Scientist: The target is a lipoprotein from Enterobacterales: MFFVLSLFLLSACSLQAEFTPEGENLNDATVGVPYYNQINIFGGIVLSYDIYGKQVIAGDIHPDNLGLHLQYCGDDEFNNCIQIRGIPTKAGIAKVRIHGGLGGGMLSKSGEFDKTYTVTIKDSEGSS

The starting nanobody, numbered sequentially: QVQLQESGGGLVQAGGSLRLSCAASGSISSIYEMGWYRQAPGKEREQVAGIYRRGLTKYADSVKGRFTISRDNDTVYLQMNSLKPEDTAVYYCAAELISGDGFSLSPAYWGQGTQVTVSS

Structure prediction before any mutation:
């Protein structure tokens, strides 16, 4: 009885990420207008370098031809801050997927995260 | 896999200094973080200091300004100055390995521990 309860608690100890902004919809963008948004990841340290020491962005944007890209904020030593930037070139829906691994020292089980935001890109005059 | 070998523990008077060493062998190119942890009798193990592959360091609040972690190739050091009786513990070296795609960490590898005793 007690042993079963202890195993149950251990299985729930993986790090879990929390994100800002909350929700799934980001502010709309407009074709030809500079866009900026910032995603913050909490609950651990974002794994941002691969086995060769190359920086790896913990996310991607699909489709990748709408004029938006991801980059780390650059003022955070652990890269827990990711910017969405660009000047959109086409109206459409951008899916911004934030995914990767979460570390937190060696007393915790590492975690993974996978969150997708939506950016709606509008034409500058609605239907022009 | 990695293997970790600690050395440098011992008995020291309060106010004194010790330097711990941890030599890593095996798959050392995969090491994402190495660190020092400690456990006093009857207490939970706690992080003391960590160093990442890129050289970034972190410290427990209780040791900031007194302890310094550093790395030279496959060896990590903990310089412990201004030691206090509450620093008495078994000190463990630990390492985590990053996956090839950068999305996950191995379970931690631990050294055998080295005793540090600070007398008043």
């Amino acid at each position: 009885m007690f042993f079963v309860l202890s195993l149950f608690l251990l299985s729930a100890c993986s790090l879990q990420a929390e994100f800002t902004p909350e929700g799934e919809n980001l502010n709309d963008a407009t074709v030809g207008v500079p866009y900026y948004n910032q995603i913050n990841i909490f609950g651990g340290i974002v794994l941002s370098y691969d086995i060769y020491g190359k920086q790896v962005i913990a996310g991607d944007i699909h489709p990748d031809n709408l004029g938006l890209h991801l980059q780390y904020c650059g003022d955070d030593e652990f890269n827990n801050c990711i910017q969405i930037r660009g000047i959109p070139t086409k109206a459409g829906i951008a899916k911004v997927r934030i995914h990767g691994g979460l570390g937190g020292g060696m007393l915790s089980k590492s975690g993974e995260f996978d969150k997708t935001y939506t950016v709606t890109i509008k034409d500058s005059e609605g239907s022009s | 896999q990695v293997q970790l070998q600690e050395s440098g523990g011992g008995l020291v008077q309060a106010g004194g200094s010790l330097r711990l060493s941890c030599a890593a062998s095996g798959s050392i190119s995969s090491i994402y973080e190495m660190g020092w942890y400690r456990q006093a009798p009857g207490k939970e193990r706690e992080q003391v200091a960590g160093i990442y592959r890129r050289g970034l360091t972190k410290y427990a609040d209780s040791v900031k300004g007194r302890f310094t972690i550093s790395r030279d190739n496959d060896t990590v050091y903990l310089q412990m100055n201004s030691l206090k009786p509450e620093d008495t513990a078994v000190y463990y070296c630990a390492a985590e390995l990053i996956s090839g795609d950068g999305f996950s960490l191995s379970p931690a590898y631990w050294g055998q521990g080295t005793q540090v005793t600070v007398s008043s």

Every structure and binding effect here comes from computation, with nothing measured.

For the first round, how would you characterise the effect of Gly102→Pro in the nanobody?

Colleague: Unfavourable: predicted binding suffers badly. Gly102, in CDR3, only grazes the target's Leu47, Tyr49 and Asp50, yet with proline no reliable complex emerges. The loop may need a backbone shape that proline forbids.

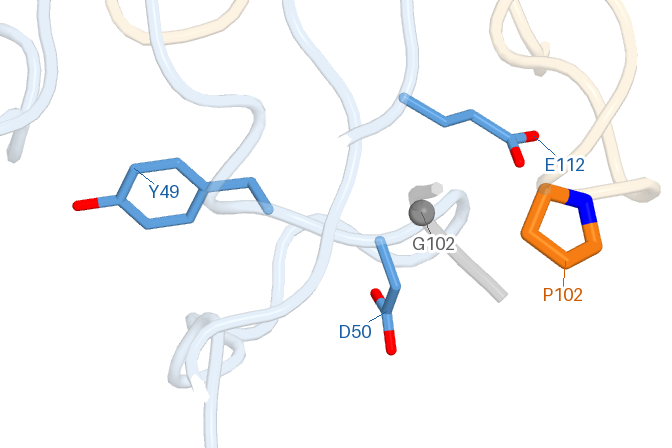
Gly102→Pro overlaid on the earlier pose near target Tyr49, Asp50 and Glu112, with old side chains gray, new ones orange and target residues blue. Here and below, any dashes link polar atoms that lie close in one sampled model; a bond that most other predictions lack is treated as absent in the text.

Scientist: Does Ala94→Tyr + Ala95→Trp hurt or help?

Colleague: It hurts predicted binding severely. At the base of CDR3, Ala94 rests against the target's Met106 and Ala95 brushes it. The variant has no dependable pose, perhaps because there is no room for such large rings.

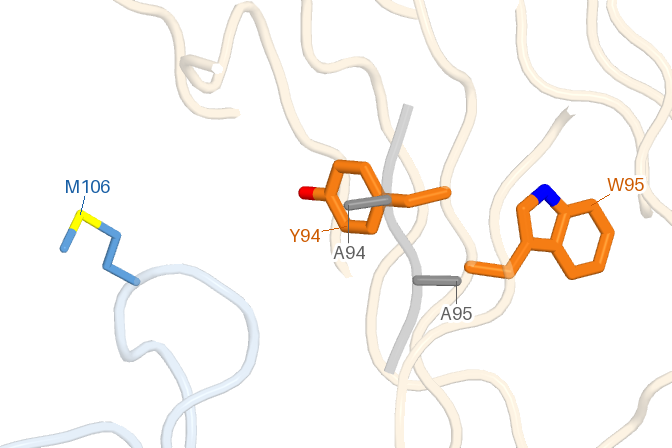
Ala94→Tyr + Ala95→Trp beside target Met106.

Scientist: Does Arg54→Gly + Leu56→Arg cost us anything?

Colleague: No, it gains predicted binding and becomes the parent sequence. In CDR2, glycine gives up Arg54's hydrogen bond and packing with the target's Tyr49, but the binder's Tyr32 and Arg53 now lie against that ring, and Tyr32 bonds to the target's Ser48 backbone. Arg56 keeps leucine's contact with target Glu77 and Phe78, adding hydrogen bonds to the Asp76 and Glu77 backbone. Either mutation could be responsible.

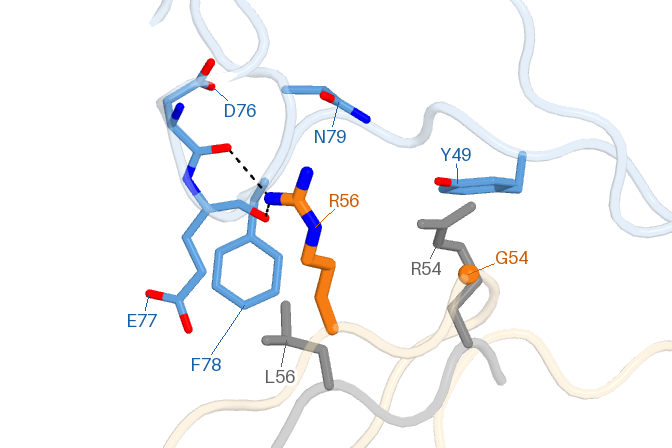
Arg54→Gly + Leu56→Arg with target Tyr49, Asp76, Glu77 and Phe78.

Scientist: With Arg53→Trp, does the binder become less sticky?

Colleague: Yes, it is predicted to be less sticky. Arg53 lies along the target's Tyr49, Ile51 and Gly53 and hydrogen-bonds to the backbone of Asp50 and Ile51. Tryptophan keeps only the Gly53 contact. That loop seems to suit a long, flexible hydrogen-bond donor.

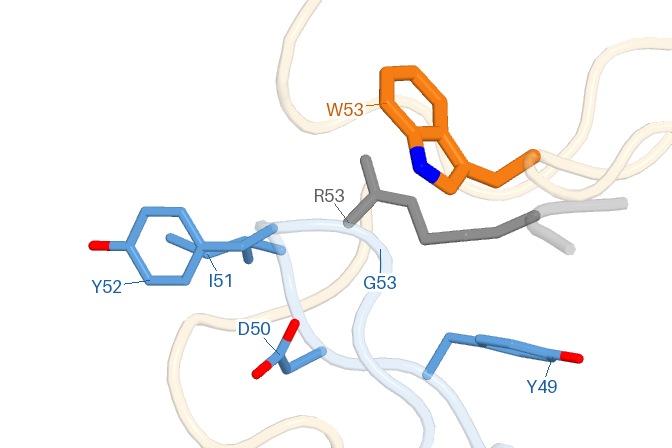
Arg53→Trp beside target residues Tyr49 to Gly53.

Scientist: Suppose I claim Gly54→Asn + Ala95→Gly + Ser104→Pro beats the parent sequence. Do you agree?

Colleague: I disagree; its modelled binding is far worse, with no trustworthy pose. The original residues only skim the target: Gly54 at Tyr49, Ala95 at Met106, and Ser104 at Leu47 and Ser110. Each mutation alters backbone freedom, so loop shape may be the trouble.

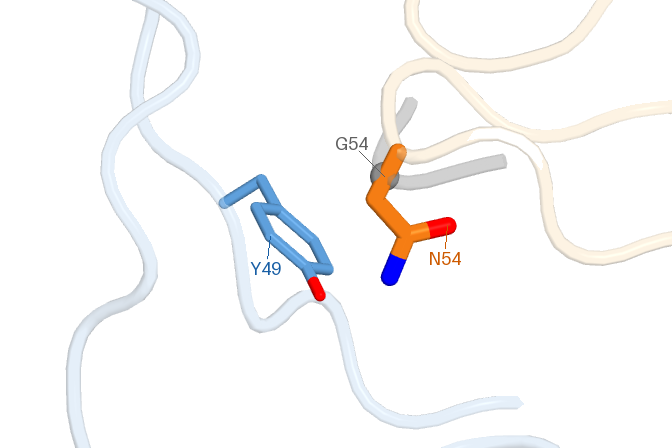
Gly54→Asn overlaid on the earlier pose near target Tyr49.

Scientist: How's binding affected by Arg53→Tyr + Ala94→Ile?

Colleague: Very negatively, in the prediction. Tyr53 retains the target's Tyr49 but loses arginine's backbone bonds. Ile94 reaches target Leu107 as well as Met106, but the pose shifts, and the binder's Tyr32 trades target Ser48 and Tyr49 for Ile45 and Gly103. The new contacts apparently don't repay the loss.

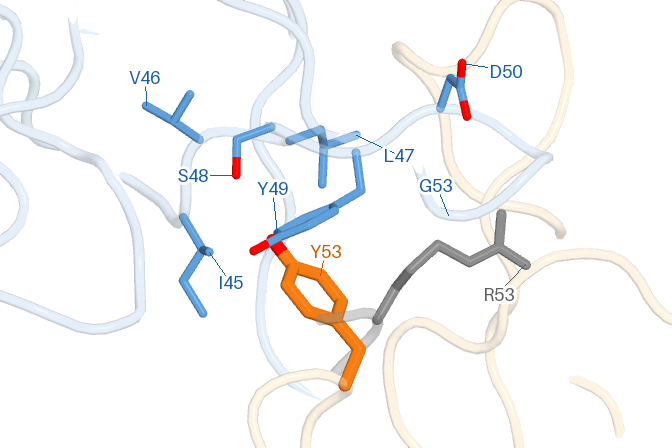
Arg53→Tyr with target residues Ile45 to Asp50 and Gly53.

Scientist: What effect does Arg56→Gln have?

Colleague: A favourable one: predicted binding improves, making this the parent sequence. Glutamine still sits against the target's Glu77 and Phe78, although arginine's backbone hydrogen bonds are gone. The contacts don't explain the gain, but this acidic patch apparently needs no positive partner here.

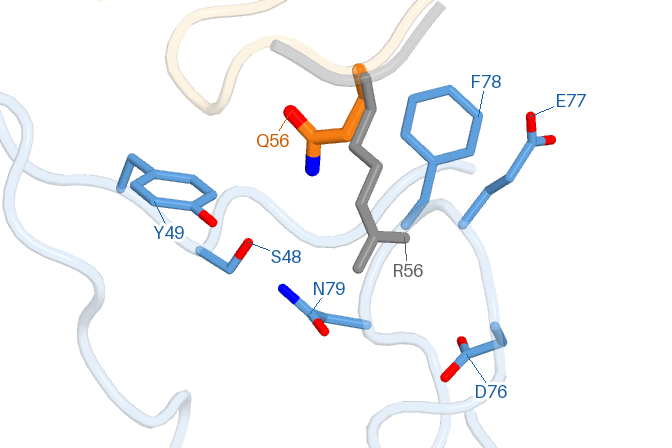
Arg56→Gln near target Asp76, Glu77 and Phe78.

Scientist: Would Gly35→Thr + Arg53→Phe + Ser104→Phe help or hurt?

Colleague: It hurts greatly in the prediction, leaving no credible pose. Gly35, in CDR1, only grazes the target's Met106, and Ser104 is similarly peripheral. Phenylalanine cannot donate Arg53's hydrogen bonds, which fits the earlier aromatic substitutions, though the other mutations may share the blame.

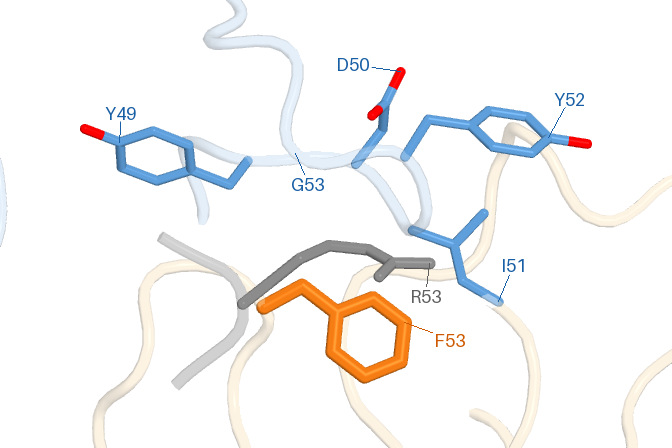
Arg53→Phe beside target residues Tyr49 to Gly53.

Scientist: Is there a cost to Thr57→Leu + Glu96→Gln + Gly100→Pro?

Colleague: No, predicted binding rises, and this becomes the parent sequence. Where Thr57 hardly met the target, Leu57 hydrogen-bonds to its Glu77 through the binder's backbone. Gln96 keeps glutamate's contact with target Met106, and a neutral amide may suit that greasy neighbour better. Pro100 brushes target Ile51, where glycine had no steady contact, and may stiffen CDR3. The contributions can't be separated.

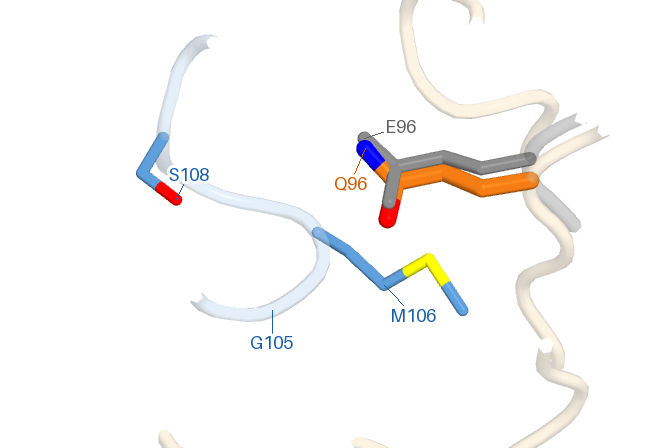
Glu96→Gln with target Gly105, Met106 and Ser108.

Scientist: Is the Ala95→Asn variant less sticky?

Colleague: Yes, it is expected to be much less sticky, and no reliable complex forms in the model. Ala95 scarcely meets the target's Met106, so lost contact explains little. Tryptophan and glycine here also came with steep declines, suggesting that alanine supports the base of CDR3.

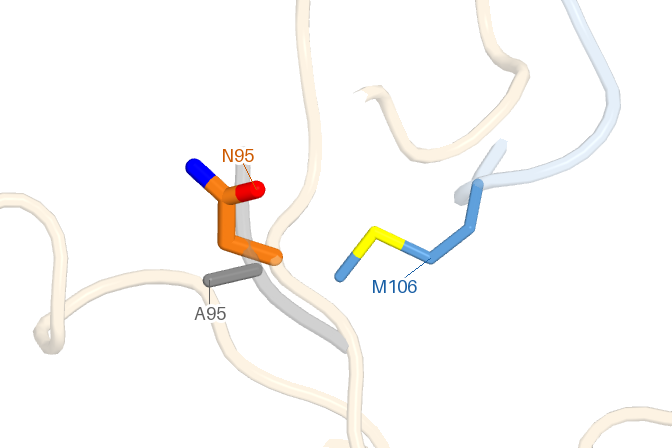
Ala95→Asn overlaid on the earlier pose near target Met106.

Scientist: Agree or disagree: Leu105→Met + Ala108→Trp makes a better binder?

Colleague: Disagree; predicted binding is far worse. In CDR3, Met105 preserves leucine's contacts with the target's Leu47 and Ser110 and adds Gly103. Trp108 stays against target Met106 and gains bonds to the Gly105 and Met106 backbone. However, the binder's Glu33 loses Met106, and its framework Tyr37 loses both its bond to Met106 and its contact with target Leu107. The bulkier residues may be displacing a better arrangement.

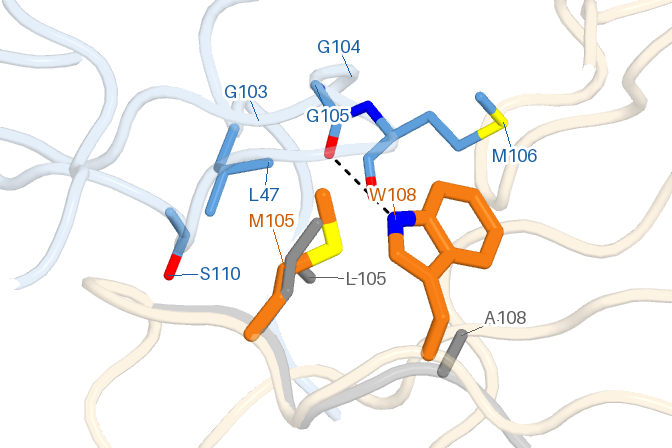
Leu105→Met + Ala108→Trp with target Leu47, Gly103 to Met106, and Ser110.

Scientist: How does binding respond to Ser30→Asn + Leu57→Val + Phe103→Pro?

Colleague: Very negatively, as computed. Asn30, like serine, merely brushes the target's Ile51, and Val57 lacks the backbone bond to its Glu77. Phe103 covered target His99, Gly100 and Glu112, while proline keeps only Gly100 and adds a backbone bond with Gly101. That strand probably prefers a broad ring lying across it.

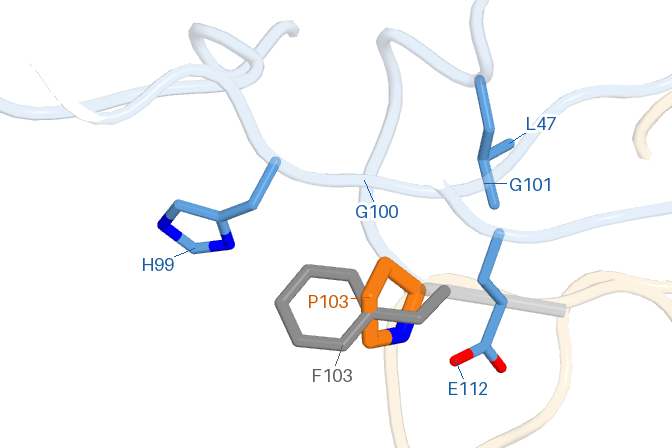
Phe103→Pro near target His99, Gly100, Gly101 and Glu112.

Scientist: How would you describe Tyr32→Phe + Tyr52→Gln + Gly54→Asp?

Colleague: Unfavourable: expected binding drops steeply. Without the hydroxyl, Phe32 keeps the target's Leu47 but loses Tyr49 and the bonds to the Ser48 and Tyr49 backbone. The binder's Tyr52 lay against target Ile45 and Phe78, whereas glutamine just skims Ile45. Asp54 makes no steady contact, and neighbouring Arg53 loses part of its hold. Both tyrosines look useful, though neither is tested alone.

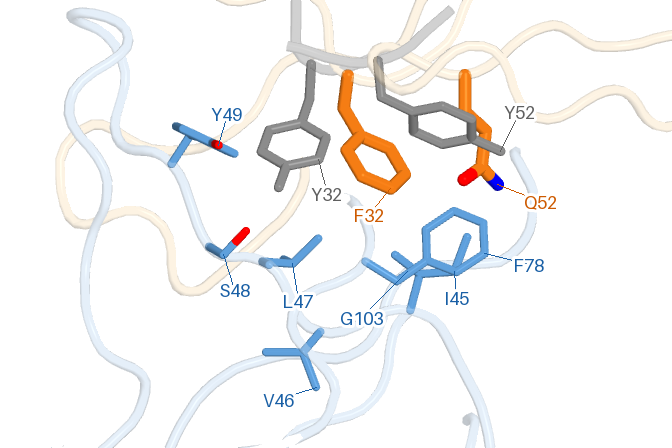
Tyr32→Phe + Tyr52→Gln with target residues Ile45 to Tyr49 and Phe78.

Scientist: Does Gln56→Leu + Leu57→Thr + Phe103→Tyr hurt or help?

Colleague: It hurts predicted binding. In the current parent sequence, Gln56 bonds to the target's Glu77 backbone. Leucine keeps the packing but cannot make that bond, and Thr57 loses its own bond to Glu77. Tyr103 preserves phenylalanine's contacts, so I suspect the CDR2 reversions.

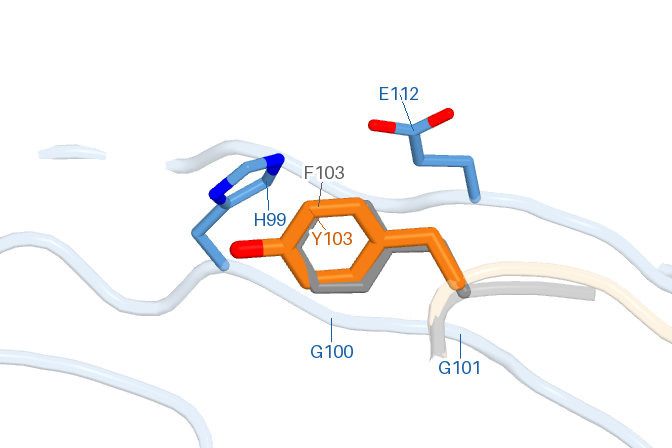
Phe103→Tyr near target His99, Gly100, Gly101 and Glu112.

Scientist: Do we lose anything with Arg53→Lys + Gly54→Ala + Ser104→Tyr?

Colleague: Yes, some predicted binding is lost. Lysine keeps arginine's packing and its bond to the target's Ile51 backbone but misses Asp50, so charge alone seems insufficient. Ala54 settles against target Tyr49, while the binder's Tyr32 and Gln56 lose their bonds to target Tyr49 and Glu77, respectively. Tyr104 stays as peripheral as serine.

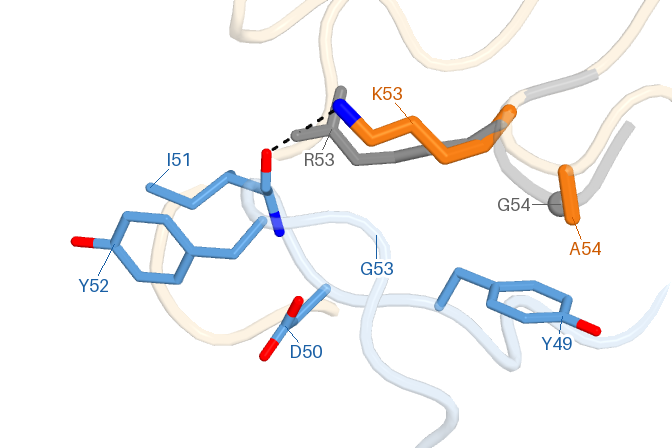
Arg53→Lys + Gly54→Ala beside target residues Tyr49 to Gly53.

Scientist: Does Leu57→Val + Ala95→Ser + Leu105→Arg make the binder less sticky?

Colleague: Yes, far less sticky in the model. Val57 again loses the bond to the target's Glu77, and Ser95, like alanine, only grazes its Met106. Arg105 keeps target Leu47 and Ser110 and reaches Gly103, but swaps the Ser110 hydrogen bond for one to the Gly105 backbone. The binder's Ile98 also leaves target Ile51. No single mutation can be blamed.

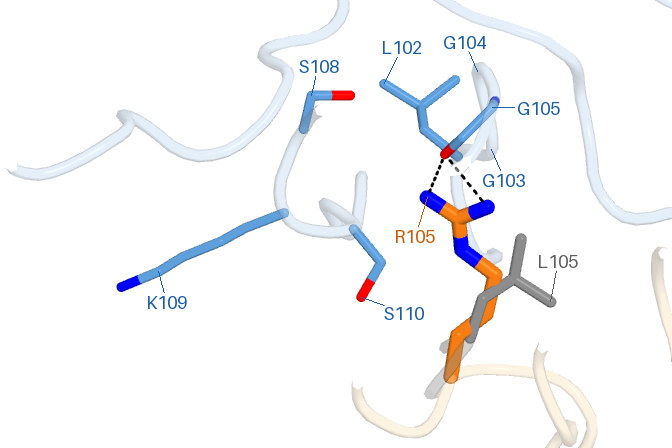
Leu105→Arg near target Gly103, Gly105 and Ser110.

Scientist: Which design comes out best, and what does this target want?

Colleague: The parent sequence from round nine, which has a confidently modelled interface and is predicted to bind far better than the start. It carries Arg54→Gly + Leu56→Gln + Thr57→Leu + Glu96→Gln + Gly100→Pro: QVQLQESGGGLVQAGGSLRLSCAASGSISSIYEMGWYRQAPGKEREQVAGIYRGGQLKYADSVKGRFTISRDNDTVYLQMNSLKPEDTAVYYCAAQLISPDGFSLSPAYWGQGTQVTVSS

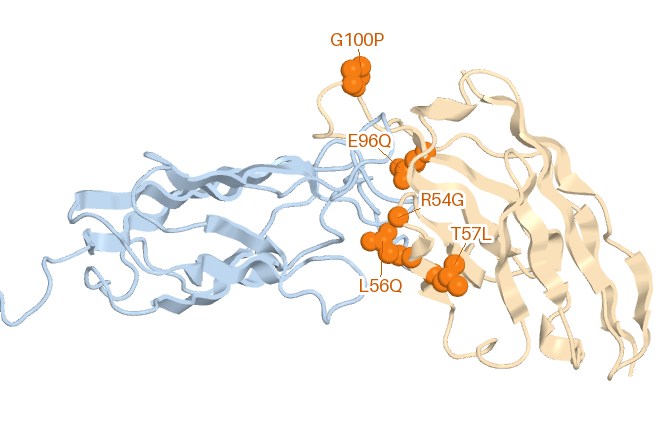
The final complex, with the target pale blue, the binder pale orange and changed side chains as orange spheres.

Colleague: The predictions favor enclosing the target's Met106 with the binder's Glu33, Gln96, small Ala94 and Ala108, and framework Tyr37 and Trp110, whose rings also cover target Leu107. The target loop from Leu47 to Gly53 wants side chains that both pack and donate hydrogen bonds to its backbone: the binder's Tyr32 and Arg53, with Gly54 leaving room.

Around target Glu77 and Phe78, they favor the binder's aromatic Tyr52, neutral polar Gln56, and Leu57 with its backbone bond. In CDR3, Phe103 lies across the target's His99 to Gly100 and Glu112, Leu105 meets its Leu47 and Ser110, and Ile98 its Ile51.

They argue against aromatics at binder position 53, extra bulk around target Met106, replacing the binder's Ala95, and proline at its position 102. Those last two positions hardly meet the target, yet a lone change at either is enough to upset the modelled complex.